Client: The target is the EfeO-type cupredoxin-like domain-containing protein from Hydrogenophaga.

Target sequence: MGSALGLAQADGMPTYRLTAREGRFEPAELVVPKGLKFRLEITNAGPDPVEFESLELRKEKVLAPGVTSSLVFRPLDAGRYRFFDDFHQTTGQGAIVAR

Starting minibinder: MSFEEIAERIREALERELLREFGEVPEMMSVVDPRRSILFFEVEGLTEEQYDRLRRIAERIARENGWEALVMELEPGKRQVIVRNIDPNR

Here is the predicted structure of the unmutated complex.
């Protein structure tokens, strides 16, 4: 039996969750293990479109209201990788912290 | 020309070319506000050659209208196509 996230995926890839609500990402800082591929499941729980955008990770996804979608990331070196919601630039800031 | 008018022109061109090239048109969604206009849709189940052709079609149509296109892999075998205005303030 695995953790709440570690056995949810048949491919063995750890999966982390991010929710966009009221123009903000929850959590604003997401900790992942360095050196391992991972999946990020993003849910737009609000009534407006949301964008997950990270220039440092070269990842971008537009989410319609109510949609949950996944992004797969390459293994990351230790560091802090910023992302933001282009539709809510002031409040919709966050980071993935690999350590 | 307004962002709405440009977006409609792009949608029509995409629908026409995607129908011609792939035999079907995906459901396209759009967002338009004073700063951003985005047309987007998801595709899956294509070969790499078909994804490359899709990318080239989207990039060409976007460029012809002064916009840009991006194709982003979401998961293996599934991609989102984004066609959007170029934001002069970014």
């Amino acid at each position: 039996m695995g953790s709440a996230l570690g056995l949810a995926q048949a491919d063995g890839m750890p999966t982390y969750r991010l929710t966009a609500r009221e123009g903000r990402f929850e959590p604003a800082e997401l900790v992942v293990p360095k050196g391992l591929k991972f999946r990020l499941e993003i849910t737009n729980a609000g009534p407006d479109p949301v964008e997950f955008e990270s220039l440092e990770l070269r990842k971008e996804k537009v989410l319609a209201p109510g949609v949950t979608s996944s992004l797969v990331f390459r293994p990351l070196d230790a560091g802090r990788y910023r992302f933001f919601d282009d539709f809510h630039q002031t409040t919709g800031q966050g980071a993935i912290v690999a350590r | 020309m307004s962002f709405e008018e440009i977006a409609e022109r792009i949608r029509e061109a995409l629908e026409r070319e995607l129908l011609r090239e792939f035999g079907e048109v995906p459901e396209m969604m759009s967002v338009v506000d004073p700063r951003r206009s985005i047309l987007f849709f998801e595709v899956e189940g294509l070969t790499e050659e078909q994804y490359d052709r899709l990318r080239r079609i989207a990039e060409r149509i976007a460029r012809e209208n002064g916009w840009e296109a991006l194709v982003m892999e979401l998961e293996p075998g599934k991609r989102q196509v984004i066609v959007r205005n170029i934001d002069p303030n970014r």

Consultant: Every structure and outcome here is a computed view of the interface, not a laboratory measurement.

Client: In the binder, R35 hydrogen-bonds to the backbone of target D86, M72 rests on target K59, and R90 forms salt bridges with target E53 and D86. Before I order R35K, M72R and R90K together, are they predicted to hurt binding?

Consultant: Yes, predicted binding suffers badly, and the variant finds no reliable placement. Arginine may be repelled by target K59, and lysine may not reproduce arginine's hydrogen bonds, but these effects can't be separated.

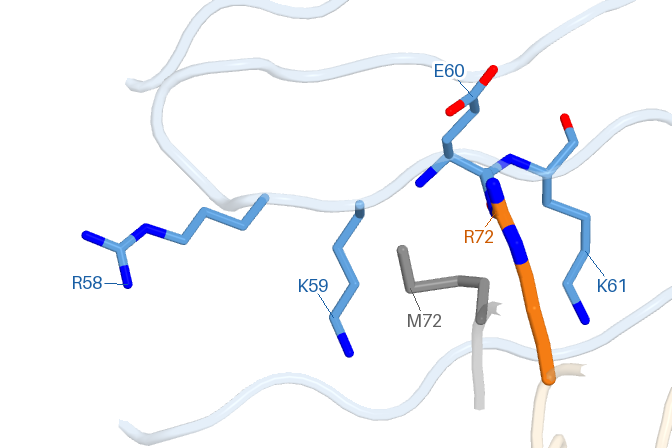
M72R near target R58, K59, E60 and K61, with the old side chain gray, the new one orange and target residues blue. Only one of the repeated predictions is pictured each time, with dashes for its possible hydrogen bonds; only those that persist from model to model count as bonds in the text.

Client: Binder I38 touches target V62 and F87, E42 pairs with target K61, and E73 grazes target K59 and L71. With I38F, E42G and E73L, does the modelled binder hold on any differently?

Consultant: Yes, it loses much of its predicted hold, with no clear docking. Glycine cannot keep the salt bridge and may loosen the strand, while phenylalanine may crowd the hydrophobic contact.

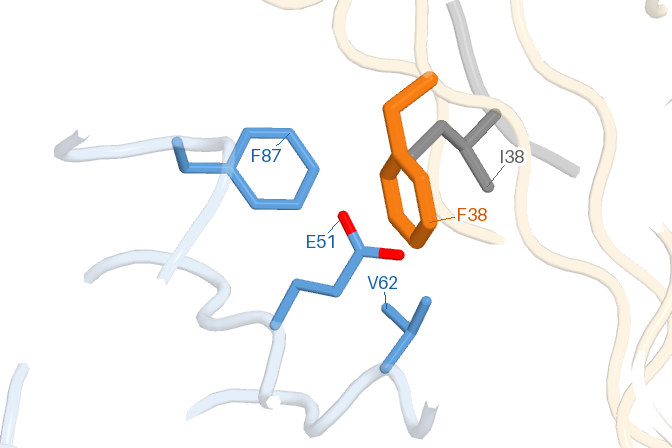
I38F overlaid on the earlier pose, near target E51, V62 and F87.

Client: Binder Q80 lies against target K61 and hydrogen-bonds to the backbone of target V62. Any predicted benefit from Q80L?

Consultant: None. It's a major predicted liability that leaves the interface uncertain. Leucine is similar in size but lacks the amide, so the lost hydrogen bond is the likely cause.

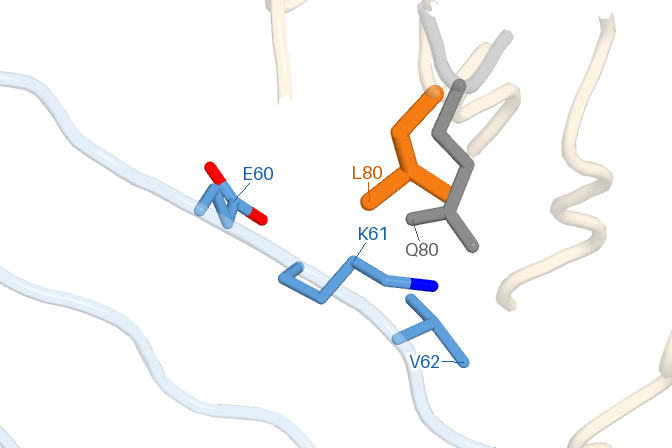
Q80L overlaid on the earlier pose, near target E60, K61 and V62.

Client: Binder E42 pairs with target K61, L70 touches target E60, and R84 bridges to target E51 and E60. Weaker or stronger in the prediction: the binder with E42K, L70M and R84Y?

Consultant: Far weaker, with no dependable arrangement predicted. Charge is a plausible reason: lysine would face target K61, and tyrosine offers the target's glutamates no positive partner.

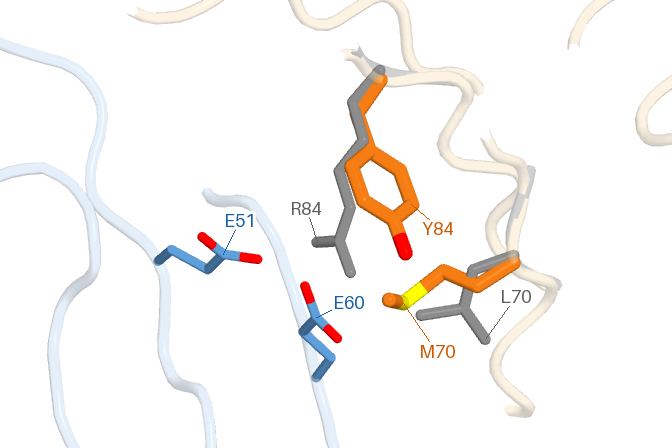
R84Y and L70M overlaid on the earlier pose, near target E51 and E60.

Client: D33, on the binder's first strand, only brushes target F87. What's the predicted binding verdict on D33T?

Consultant: Favorable: stronger predicted binding. T33 now sits against target F87, probably because a neutral side chain with a methyl group suits an aromatic ring better than a carboxylate does. D33T enters the working design.

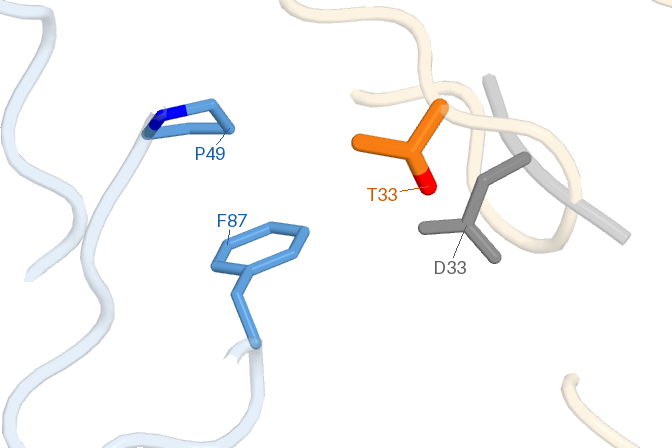
D33T beside target P49 and F87.

Client: Back to binder E42 and its salt bridge with target K61: does E42A alone leave predicted binding intact?

Consultant: No, it severely impairs predicted binding, and the docking becomes doubtful. The carboxylate appears important in this pose, which also fits the variants carrying glycine or lysine there.

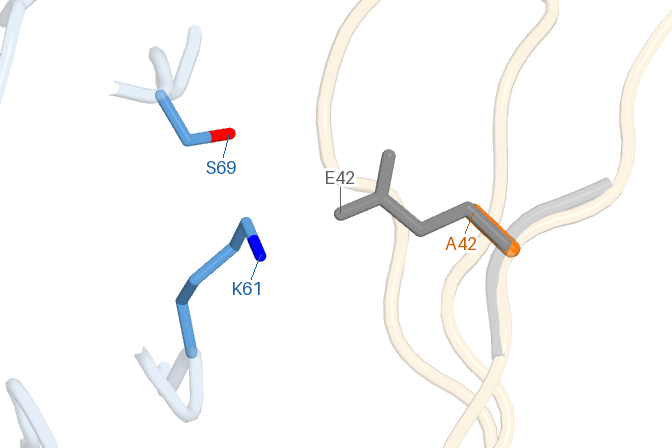
E42A overlaid on the earlier pose, near target K61 and S69.

Client: Binder V32 and S37 make no consistent target contact, while M72 leans on target K59 and E60. Before I order V32R, S37K and M72Q, are they expected to hurt binding?

Consultant: No, they actually help predicted binding greatly, and all three join the working design. Q72 hydrogen-bonds to the backbone of target E60 and touches target L71. R32 just grazes target F87, and binder K37 has no steady partner.

The binder also shifts. Its V31 leaves target P49 and F87 for V62, its I38 leaves target F87, and its T33 gains contact with target E51 and a hydrogen bond to target D86. Glutamine's amide may anchor this arrangement as methionine cannot, but no mutation earns the credit alone.

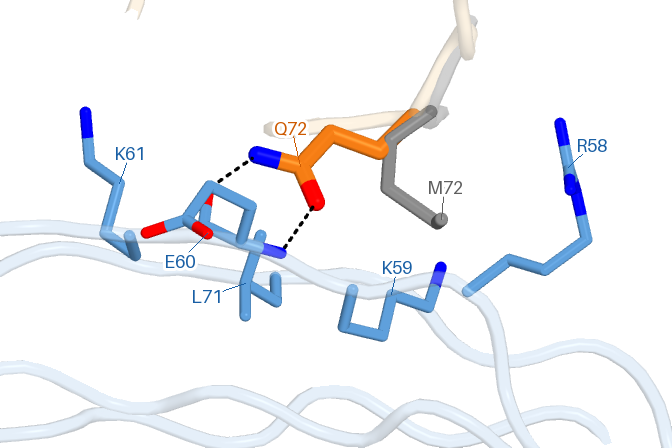
M72Q with the old binder overlaid on the new pose, near target K59, E60 and L71.

Client: Now binder P34 rests on target D86 and F87, L70 on target R58, and R84 pairs with target E53 and E60. Do P34Q, L70F and R84I change the modelled hold?

Consultant: Yes, the predicted hold drops sharply, and no convincing pose emerges. Isoleucine cannot form those salt bridges, and losing proline may slacken the binder's loop.

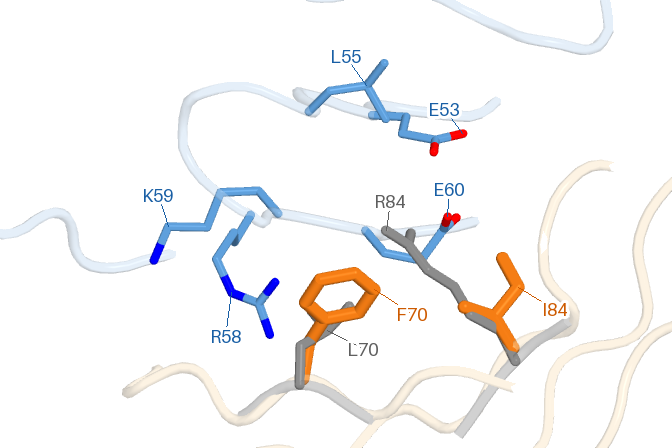
R84I and L70F overlaid on the earlier pose, near target E53, R58 and E60.

Client: Binder T33 touches target E51, D86 and F87, hydrogen-bonding to D86. Q72 bonds to target E60's backbone, and L74 skims target S70, L71 and V72. Any predicted benefit from T33V, Q72E and L74I?

Consultant: None. They're a large predicted liability, with the placement unresolved. Valine keeps threonine's shape without its hydroxyl, and glutamate brings negative charge toward target E60; either could be responsible.

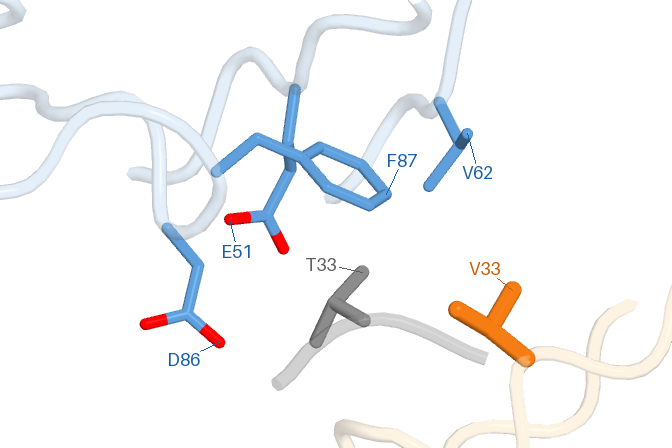
T33V overlaid on the earlier pose, near target E51, D86 and F87.

Client: Binder I38 touches target E60, and R84 pairs with target E53 and E60. E75 forms a salt bridge with target R39 and a hydrogen bond with target S70, though it lies near the target's acidic D11. Predicted weaker or stronger with I38L, E75G and R84V?

Consultant: Much weaker in the prediction, without a trustworthy interface. Removing salt bridges in separate parts of the site probably costs more than any relief from target D11.

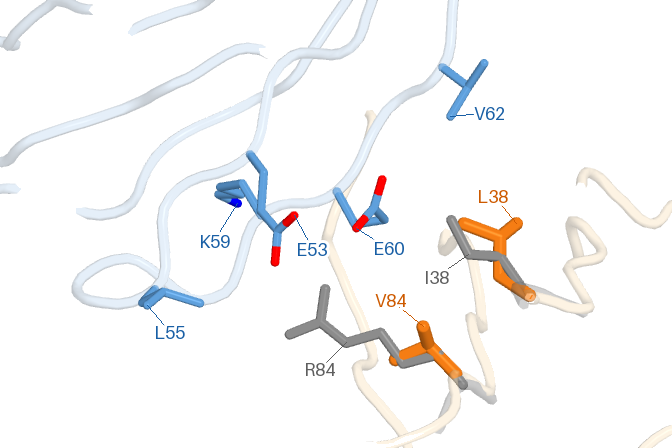
I38L and R84V overlaid on the earlier pose, near target E53, E60 and V62.

Client: P76, in a binder loop, nestles against target M13. What's the computed verdict on P76A?

Consultant: Unfavorable: far weaker predicted binding, and no settled docking. Proline likely supplies both a nonpolar surface for the methionine and a rigid turn, and alanine offers less of each.

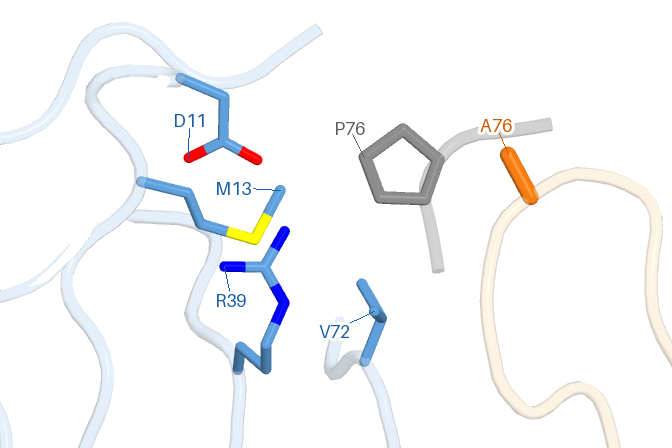
P76A beside target D11, M13, R39 and V72.

Client: Binder L74 only skims target S70, L71 and V72. Does L74K leave predicted binding intact?

Consultant: No, predicted binding is heavily impaired and the pose becomes unreliable. Such light contacts don't explain a loss this large.

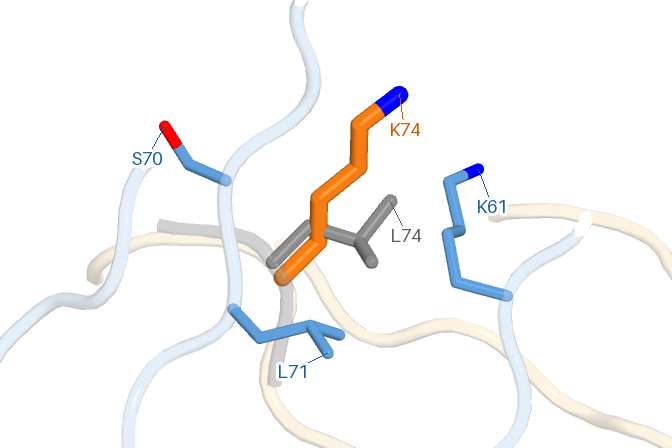
L74K overlaid on the earlier pose, near target K61, S70 and L71.

Client: Binder E73 pairs with target K37 and lies against target V72, bonding backbone to backbone. Beside it, Q72 bonds to target E60 and L74 brushes target L71. Before I order Q72E, E73M and L74K, do they hurt predicted binding?

Consultant: Yes, it suffers greatly, with no credible complex predicted. L74K is already damaging alone, so the others' share is unclear, although methionine cannot keep the salt bridge.

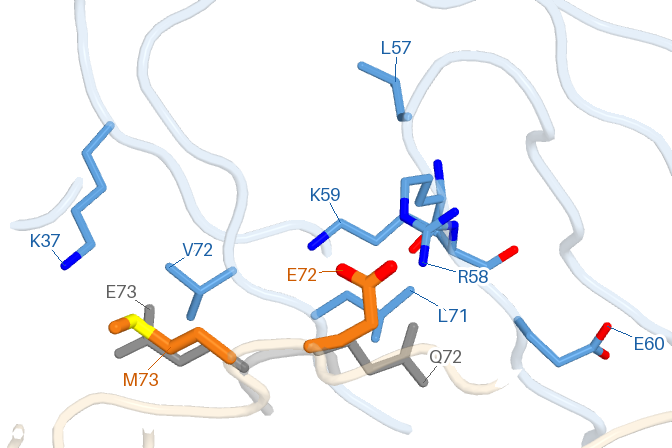
Q72E and E73M overlaid on the earlier pose, near target K37, E60 and V72.

Client: Binder I38 contacts target E60, E73 engages target K37 and V72, and L74 grazes the target strand around L71. If we swap in I38A, E73S and L74F, is the modelled hold any different?

Consultant: Yes, the predicted hold is far poorer and the binder's position uncertain. Alanine may leave a gap, serine gives up the charge pair, and phenylalanine may fit badly.

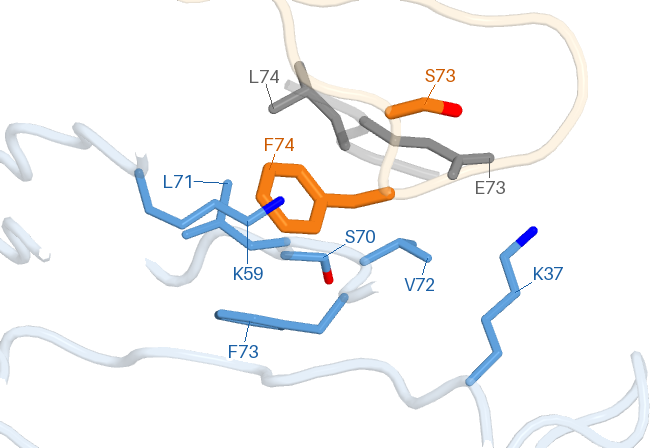
L74F and E73S overlaid on the earlier pose, near target K37, L71 and V72.

Client: Binder R32 brushes target F87, while E73 and E75 pair with target K37 and R39 respectively. Any predicted benefit from R32Y, E73I and E75R?

Consultant: None. The variant is a serious predicted liability, with no well-defined fit. That basic patch on the target loses its acidic partners and faces an arginine instead, which probably repels it.

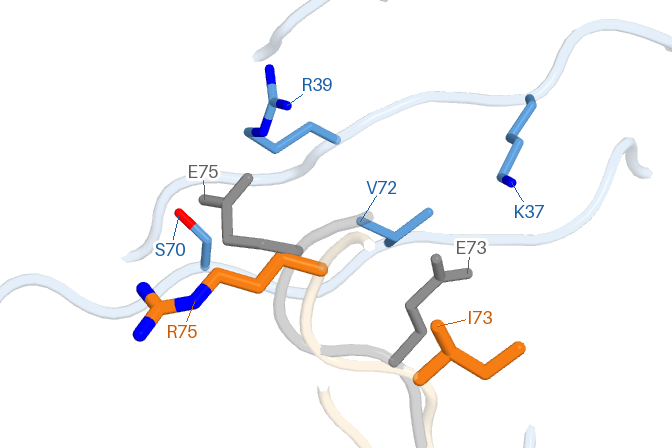
E75R and E73I overlaid on the earlier pose, near target K37, R39 and S70.

Client: Binder R35 lies against target D86 and makes a backbone hydrogen bond with it, P76 touches target M13, and R32 grazes target F87. Predicted weaker or stronger with R32S, R35N and P76T?

Consultant: Far weaker, with no secure placement predicted. Losing the proline could be enough, judging from P76A, though the shorter asparagine may also cover target D86 less well.

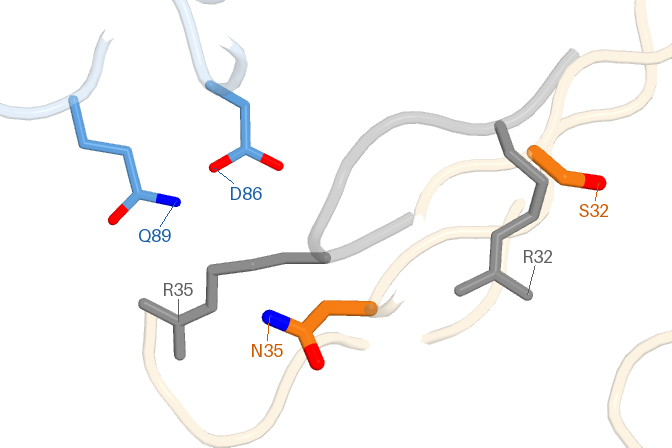
R35N and R32S overlaid on the earlier pose, near target D86 and Q89.

Client: Binder E75 rests on and pairs with target R39, bonds to target S70, and sits near the like charge of target D11. What's the computed verdict on E75D?

Consultant: Indifferent: no real change in predicted binding. D75 keeps the salt bridge and hydrogen bond and avoids target D11, but no longer packs against target R39. Binder L74 gains a backbone hydrogen bond with target S70, while T33 loses touch with target E51. These trades seem to cancel, and the working design keeps E75.

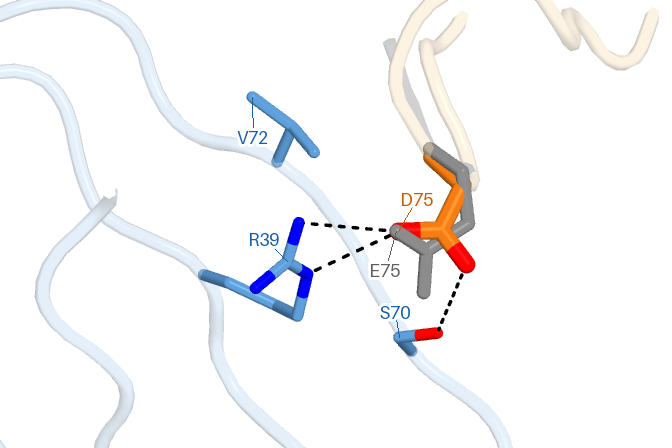
E75D beside target R39, S70 and V72.

Client: Which design comes out best overall?

Consultant: The one carrying V32R, D33T, S37K and M72Q. Its interface is confidently modelled, and its predicted binding is far better than the starting design's.

Final sequence: MSFEEIAERIREALERELLREFGEVPEMMSVRTPRRKILFFEVEGLTEEQYDRLRRIAERIARENGWEALVQELEPGKRQVIVRNIDPNR

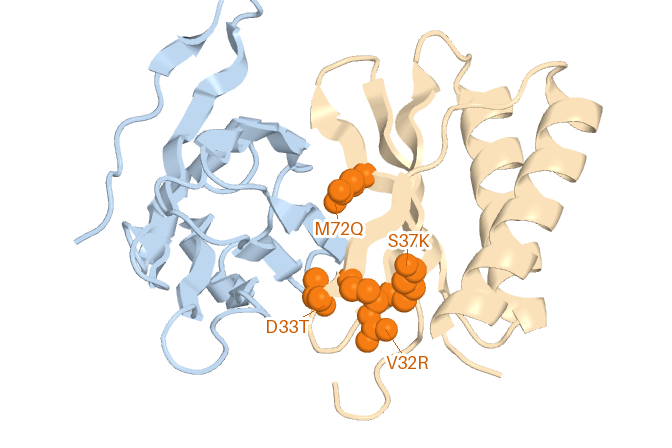
The whole final complex, with the target pale blue, the binder pale orange and side chains that differ from the start as orange spheres.

Client: So what does this target want from a binder?

Consultant: The predictions favor matching its charges patch by patch. Binder R36 and R84 meet target E53, with R84 also reaching target E60. Acids at binder positions 73 and 75 meet target K37 and R39, and either glutamate or aspartate serves at 75.

They also favor neutral hydrogen-bonding side chains: threonine at binder 33 beside target D86 and F87, and glutamine at 72 against target E60's backbone, though its gain comes together with R32 and K37 in the binder. Packing comes from binder V31 on target V62, P34 on target F87, I38 and I82 on target E60, L70 on target R58, and P76 on target M13.

The predictions argue against alanine at binder 76, lysine at 74, and combinations that strip salt bridges or bring like charges together. In the earlier pose, they also disfavor removing the polar groups of binder E42 and Q80, although neither is among the final contacts.